Side-chain swaps in a nanobody against Hafnia YdaT

The target was a YdaT family toxin protein from Hafnia, or possibly one domain of it: MEIKHESIRETLRAWAVETNREYVGGLVAGAYFGLGGTELFMPMSAPTAFHVNQQKLFRWLDSYTPAARQKVRELLPAILKVLPWQRKAKLLRIATREYRLRERAVEFTNSEAKAYVDAFSETVLSAYQVNESRINQPRVFH

The starting nanobody, numbered sequentially along the chain, was: QVQLQESGGGLVQAGGSLRLSCAASGSLSSIFFAGWYRQAPGKQREFVAISGSDATAYAGSVKGRFTISRDNAKNTVYLQMNSLEPEDTAVYYCNVYTDGQQYWGQGTQVTVSA

Co-folded model of the target and the binder:
């Protein structure tokens, strides 16, 4: 499975419209540090970190250079960790029809929906770590 | 102007639990981000947890053991620390981000003995 850069950009831009860029950037940076990242963001204890880190994130999202796009790919695990589950489901292209049928038939709760999407995103992240080994056969997009 | 006061630190044996509190006062209408950081002697201040209105993130070293939470009615931020290890020994700082500015508490000492 491959997540396009443009899809990541559109998802984070839509999230920032309903919140703001510093909210999105702060959560992504926090998750990035929580996953052991060190180089991409200013440490959040620094006085200007929230402003600087959102500038970095949205500049990379808007860039078409390979270097900036590689940075966004490096951030993808952090992004998936903090995205609201509805936005994460859309980004991962989870089959909306099957998802809606489960929601209607079983009184799908927000907790169950989040757990389903989180479990699926872990599967995607595992495949992302071995994608150089290749065999690109995403079963989610039949 | 926002003032932060931490409490709940202390001495605890490995495997134990503590709950830190951070009371915010002053002209804070709503907390944009709340966070916890820690600093062990001779080390840089380290990220522990951050909370937005409906999402959180944790340092890998504390994930599954620590939980950040808020009580908006009391304007208070908490850090529940379970399964404490000697490596968790540090001064813990509350942090709040609102109106484009960061605010810091004085810190509270947490000491975990073997």
């Amino acid at each position: 499975m491959e997540i396009k850069h443009e899809s990541i950009r559109e998802t984070l831009r839509a999230w920032a419209v309903e919140t703001n860029r510093e909210y999105v950037g702060g959560l992504v940076a926090g998750a990035y540090f929580g996953l052991g990242g060190t180089e991409l963001f200013m440490p959040m204890s620094a006085p200007t970190a929230f402003h600087v880190n959102q500038q970095k994130l949205f500049r990379w999202l808007d860039s078409y250079t390979p270097a900036a796009r590689q940075k966004v790919r490096e951030l993808l695990p952090a992004i998936l960790k903090v995205l609201p589950w509805q936005r994460k489901a859309k980004l991962l292209r989870i089959a909306t029809r099957e998802y809606r049928l489960r929601e209607r038939a079983v009184e799908f709760t927000n907790s169950e929906a989040k757990a389903y999407v989180d479990a699926f995103s872990e599967t995607v992240l595992s495949a992302y770590q071995v994608n150089e080994s290749r065999i690109n056969q995403p079963r989610v997009f039949h | 102007q926002v003032q932060l006061q931490e409490s709940g630190g202390g001495l605890v044996q490995a495997g134990g639990s503590l709950r830190l509190s951070c009371a915010a006062s002053g002209s804070l209408s709503s907390i944009f981000f709340a966070g916890w950081y820690r600093q062990a002697p001779g080390k840089q201040r380290e990220f522990v947890a951050i909370s937005g209105s409906d999402a959180t993130a944790y340092a890998g070293s504390v994930k599954g053991r620590f939980t950040i939470s808020r009580d908006n009615a009391k304007n208070t931020v908490y850090l529940q620390m379970n399964s404490l290890e000697p490596e968790d020994t540090a001064v813990y700082y509350c942090n709040v981000y609102t109106d484009g500015q960061q605010y810091w508490g004085q810190g509270t000492q947490v000491t975990v003995s073997a």

Every effect described here came from comparing predicted complexes, so structures and outcomes alike were computed rather than measured.

The first candidate, F33G/A57S, was predicted to be a large regression from the starting design. The binder's F33, in CDR1, had rested against target Y23, G26, L27 and F50, while A57, in CDR2, had sat against target G30 and A31. The variant could not be placed reliably on the target, so its contacts were unknown. Glycine removed a whole ring from a hydrophobic patch and serine brought a hydroxyl to a nonpolar spot, and either could have been costly. The starting design remained the running best.

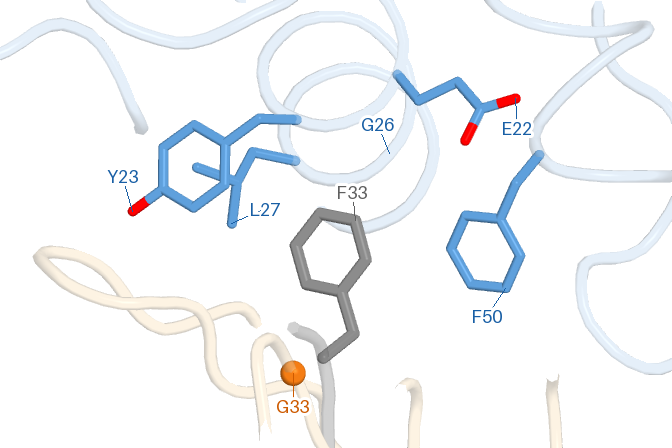
F33G, laid onto the earlier design's pose near target Y23, G26, L27 and F50, with the old side chain gray, the new one orange and target residues blue. Here and below, any dashes link polar atoms that lie close in one sampled model; the description keeps to bonds found in a majority of the models.

The A57Y/Q102N variant was predicted to bind the target far worse. Q102, in the binder's CDR3, had hydrogen-bonded to the backbone of target M44 and A46 and leaned on target F50. Asparagine offered the same amide on a shorter arm, perhaps too short to reach, while tyrosine put a large ring where alanine had fitted against the target helix. No dependable complex emerged to tell these explanations apart, and neither swap was kept.

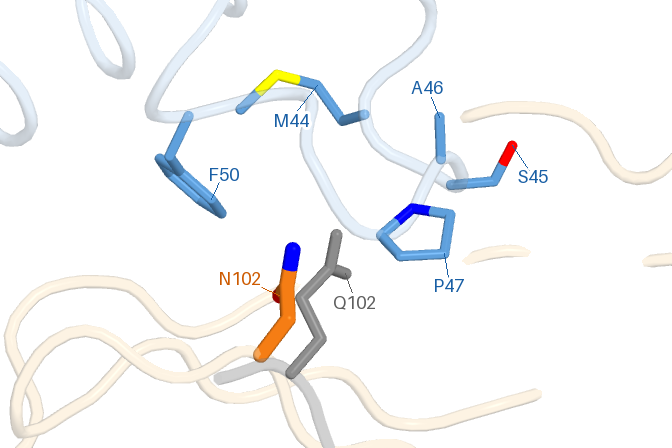
Q102N beside target M44, S45, A46, P47 and F50.

All told, the D54E variant was expected to bind more weakly than the running best. The binder's D54, in CDR2, had hydrogen-bonded to target Y23 through both its backbone and its side chain. Glutamate retained only the backbone bond. Since the charge was unchanged, the extra methylene probably carried the carboxylate out of position, and aspartate stayed.

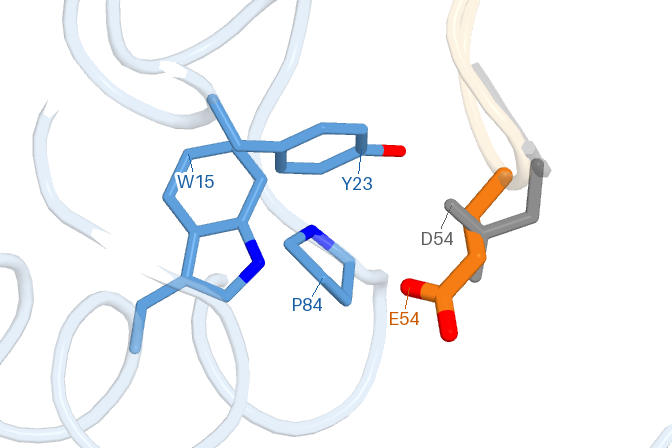
D54E with target W15, Y23 and P84.

S53D/Y58S left the nanobody about as good a binder in the prediction. At CDR2 position 53, aspartate preserved the backbone hydrogen bond to target Y23 but lost the one made by serine's hydroxyl. The binder's Y58 had only grazed target G34, and serine there was similarly peripheral, brushing G30 and G34. Neither side chain appeared essential, although opposing effects could have cancelled. The running best was unchanged.

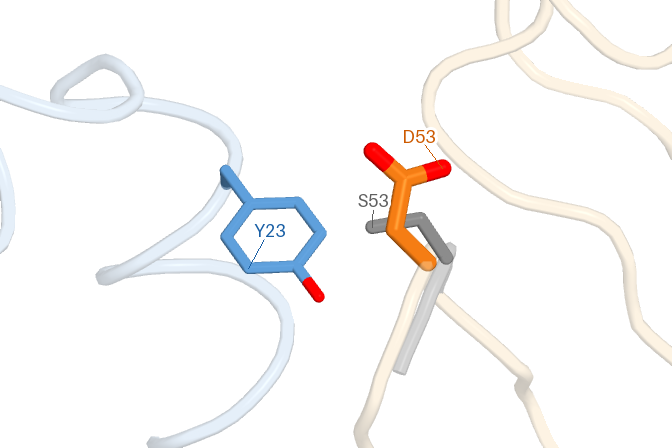
S53D next to target Y23.

Predicted affinity for F32N/F33K fell sharply. The binder's F32 had lain against target N20, E22 and Y23, so together with F33 it had given CDR1 a broad aromatic face. The swaps replaced that face with an amide and a positive charge, and the model found no trustworthy way to dock the result. Lysine seemed a poor match for target L27 and F50, but its share of the loss could not be separated from the asparagine's. Both were dropped.

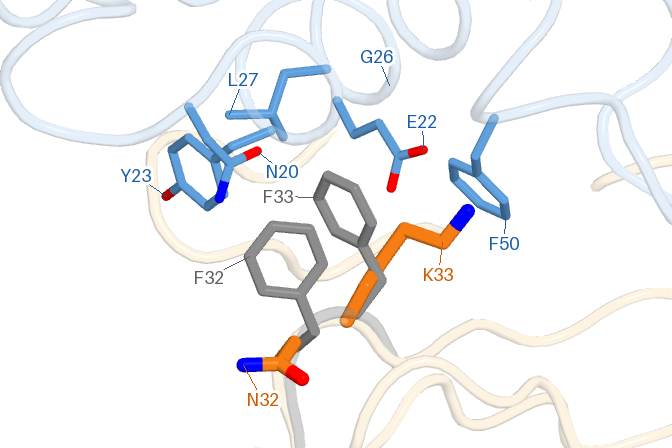
F32N/F33K, laid onto the earlier design's pose, with target N20, E22, Y23, G26, L27 and F50.

A55W, on its own, was a large predicted step down from the running best. The binder's A55, in CDR2, had set its methyl group against target L27. With tryptophan there, the position of the whole nanobody became uncertain. A hydrophobic neighbour evidently did not guarantee room for a larger hydrophobic residue, and crowding was the likeliest explanation. Alanine was retained.

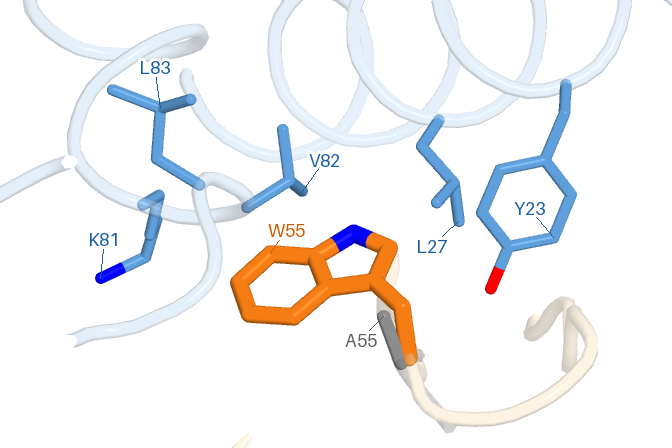
A55W, laid onto the earlier design's pose, among target Y23, L27, K81, V82 and L83.

The F32D/Q102N variant was modelled as binding far worse. Aspartate replaced a ring that had touched target E22, possibly bringing like charges together, and the shorter amide at binder position 102 again put the bonds to the target backbone at risk. No reliable complex was available to check either idea. Q102N had now appeared in two heavy losses, but always with another plausible culprit. Neither swap went forward.

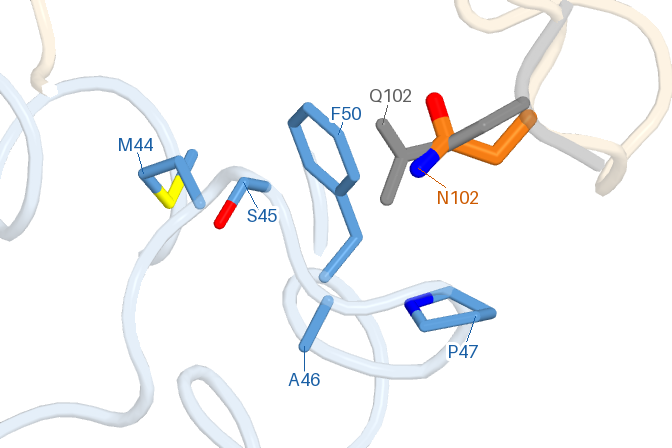
Q102N near target M44, S45, A46, P47 and F50.

Taken together, A57P/Y97H was predicted to bind more strongly. Proline kept alanine's contacts with target G30 and A31 and also reached L27. In CDR3, histidine preserved the hydrogen bond to target E22 and the contact with target F50, though it no longer lay against E22 as tyrosine had. Elsewhere, binder I31 met target T19 and Y23, and the backbone of binder R45 bonded to target S45, while binder F32 left target N20 and binder I50 left target M44 and F50. These scattered changes suggested a modest reseating of the nanobody, for which neither swap could take sole credit. The pair became part of the new running best.

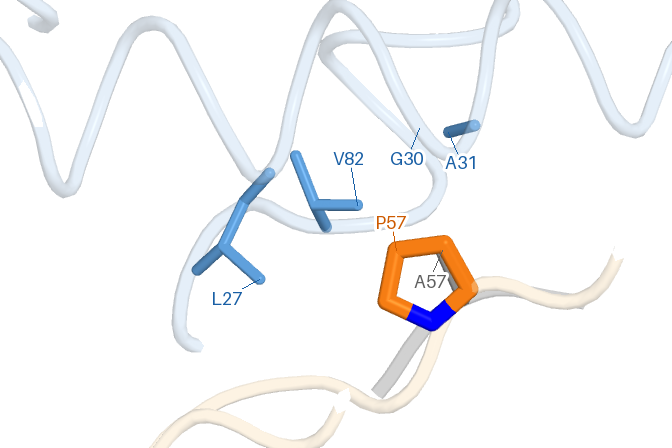
A57P against target L27, G30, A31 and V82.

With S53D alone, predicted affinity stayed about the same. In the running best, the binder's S53 bonded to target Y23 only through its backbone, and aspartate did likewise, which probably explained the tolerance. Nearby, binder F33 lost touch with target L27, and binder D54 gave up its contact with target W15 and its backbone bond to Y23, without an evident net cost. Serine was kept.

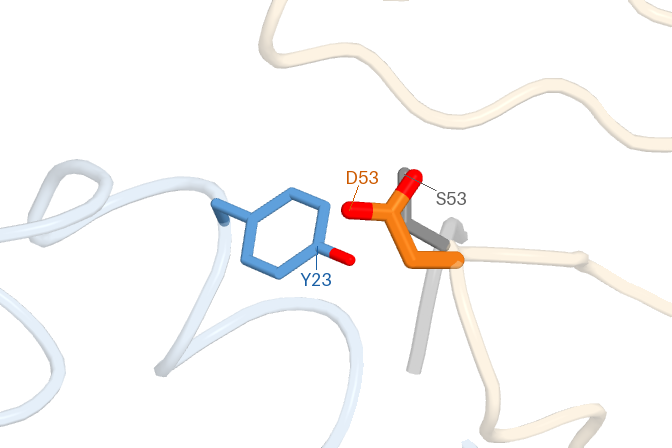
S53D alongside target Y23.

D54L/A55F was a severe predicted regression from the running best. By this stage the binder's D54 lay among target W15, Y23 and P84 and hydrogen-bonded to Y23, while A55 touched target L27 and V82. Leucine could not make the side-chain bond, and phenylalanine added bulk where tryptophan had already fared badly. The variant had no credible placement on the target. That fitted the earlier single swaps at both positions without showing which mattered more, and the pair was discarded.

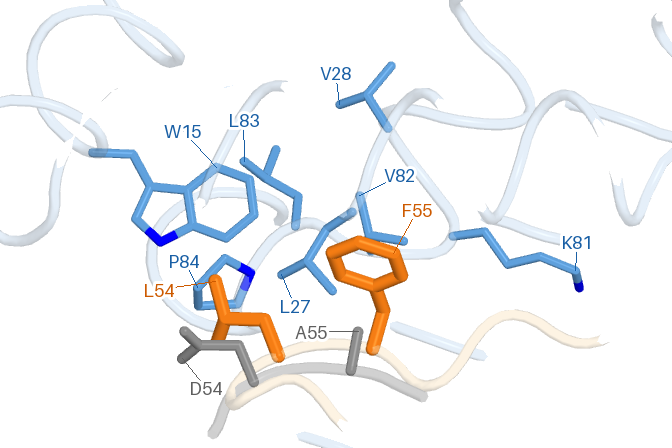
D54L/A55F, laid onto the earlier design's pose, with target W15, L27, V28, K81, V82, L83 and P84.

The F33L variant was predicted to bind the target better. Leucine touched the same target residues as phenylalanine had, namely Y23, G26, L27 and F50. Binder H97 gained close contact with target E22, while binder D54 stopped resting against target Y23. The contacts alone did not explain the gain, though a smaller hydrophobic side chain may have settled more comfortably into the patch. The swap showed that an aromatic ring was unnecessary here, and it joined the running best.

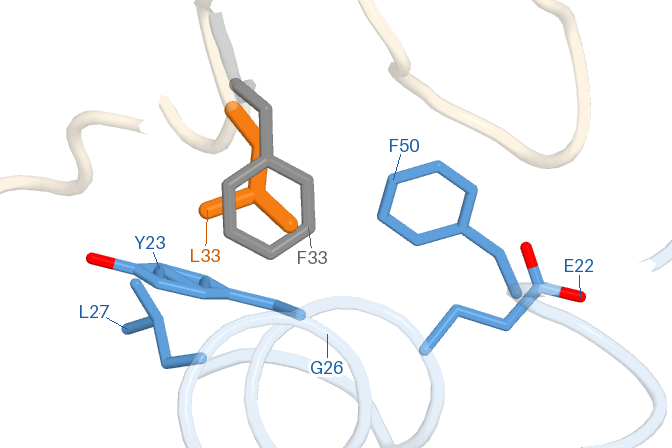
F33L with target E22, Y23, G26, L27 and F50.

On balance, P57I was expected to bind more weakly. Isoleucine at this binder position still met target G30 and A31, but exchanged proline's contact with L27 for contacts with K81 and V82. Reaching further across the target therefore brought no benefit. Because glycine and alanine leave the target's helix backbone close to the surface, a compact partner probably fitted better than a longer, branched one. Proline stayed in the running best.

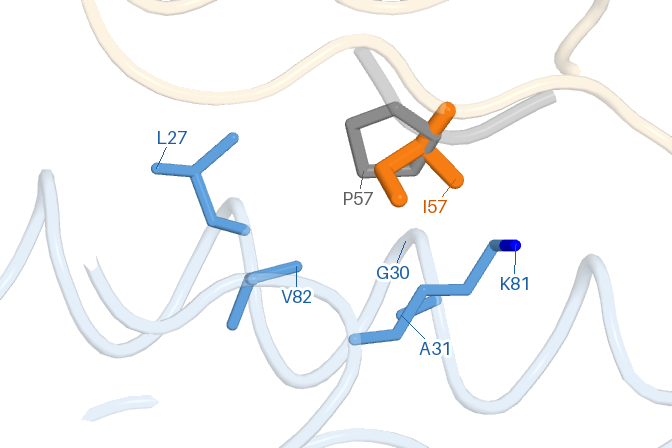
P57I near target L27, G30, A31, K81 and V82.

I31S/L33S/A59Y left the nanobody a much weaker predicted binder. Serine at binder position 31 still touched target T19 and Y23, but serine at 33 retained only Y23, losing G26, L27 and F50. Where binder A59 had skimmed target G34, tyrosine formed a backbone-to-backbone hydrogen bond. Binder Y37 also gained a bond to the backbone of target M44, and binder Y58 met target A31 and K81. Against this, binder R45, A55 and P57 lost their respective links to target S45, V82 and L27. Emptying the hydrophobic patch was the most plausible cause of the decline, though it was not isolated. None of the swaps was kept.

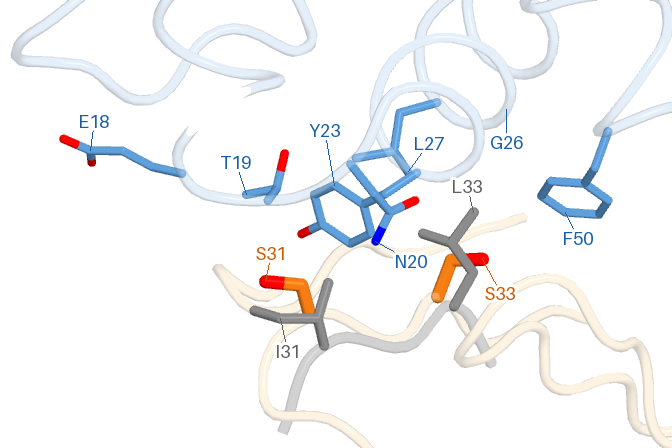
I31S/L33S with target E18, T19, N20, Y23, G26, L27 and F50.

Predicted affinity for I31H/P57A/Q102S went up. Histidine in CDR1 kept isoleucine's contacts with target T19 and Y23, added a hydrogen bond to the backbone of target E18, and bonded through its own backbone to target N20. Restoring alanine at binder position 57 gave up target L27 but held G30 and A31. Binder Q102 had by then been bonding to the backbone of target P47 and touching target F50, whereas serine only brushed F50. Binder L33 and D54 also lost contact with target G26 and P84, respectively. The new bonds at position 31 offered the most obvious explanation, without proving it, and the result showed that glutamine at 102 was dispensable in this setting. All three swaps entered the running best.

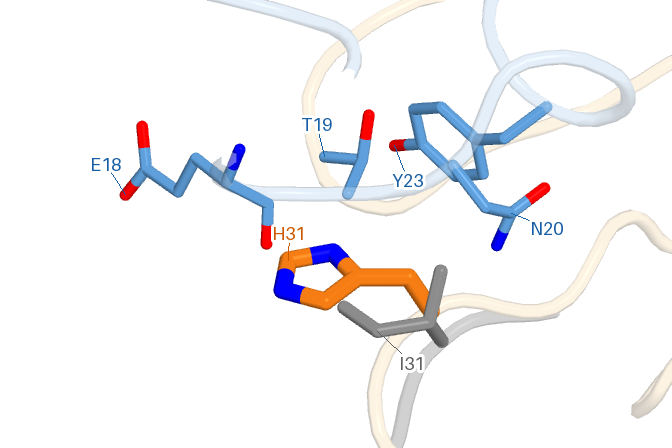
I31H beside target E18, T19, N20 and Y23.

L33I/A57K amounted to a large predicted regression from the running best. Isoleucine at binder position 33 covered target Y23, L27 and F50 as leucine had, and added G26. Lysine at 57 held on to target A31 but lost G30. In addition, binder R45 lost its bond to target S45, binder F47 left target M44, and binder I50 left target F50. A long, charged side chain may have pushed this side of the nanobody away, although isoleucine's different branching could also have contributed. Neither swap was adopted.

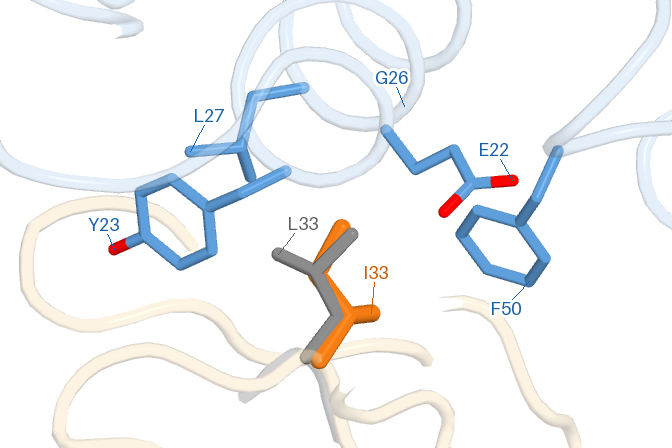
L33I among target E22, Y23, G26, L27 and F50.

The best design overall carried I31H/F33L/Y97H/Q102S, with position 57 back at its original alanine. It was predicted to bind far better than the start, with a confidently modelled interface, and its sequence was: QVQLQESGGGLVQAGGSLRLSCAASGSLSSHFLAGWYRQAPGKQREFVAISGSDATAYAGSVKGRFTISRDNAKNTVYLQMNSLEPEDTAVYYCNVHTDGQSYWGQGTQVTVSA

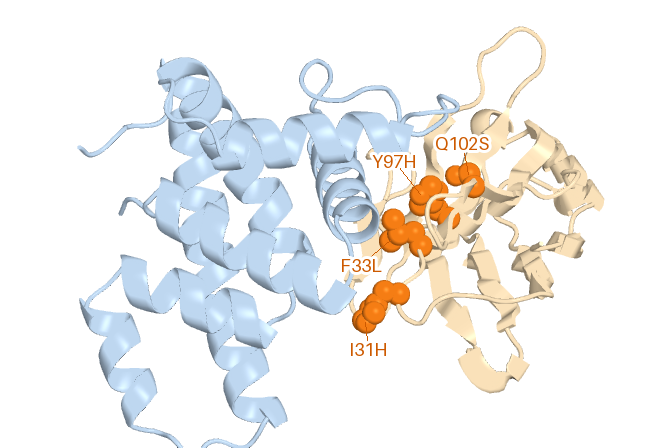
The whole final complex, with the target pale blue, the binder pale orange and side chains that differ from the start shown as orange spheres.

The predictions favored a binder that covered the target's Y23, L27 and F50 with a hydrophobic side chain at position 33, where leucine outdid phenylalanine and every candidate with glycine, serine or lysine fared badly. Beside that patch, the best design used histidines, which can both stack and hydrogen-bond: binder H31 at target E18, T19, N20 and Y23, and binder H97 at target E22 and F50. Each arrived with other swaps, so their individual worth remained uncertain. The framework mattered to the modelled interface too, with binder Y37, R45 and F47 meeting the target's M44–S45 loop, binder I50 touching target F50, and binder K63 bonding to the backbone of target G34.

In CDR2 the predictions favored compact residues: alanine at 55 against target L27 and V82, and alanine or proline at 57 against target G30 and A31. Aspartate was preferred to glutamate at 54, while position 53, which bonded to target Y23 through its backbone, accepted serine or aspartate. The changes to avoid were bulk at 55 or 57 and loss of hydrophobic cover at 33, with polar replacements for F32 and asparagine at 102 also suspect, though never tested alone.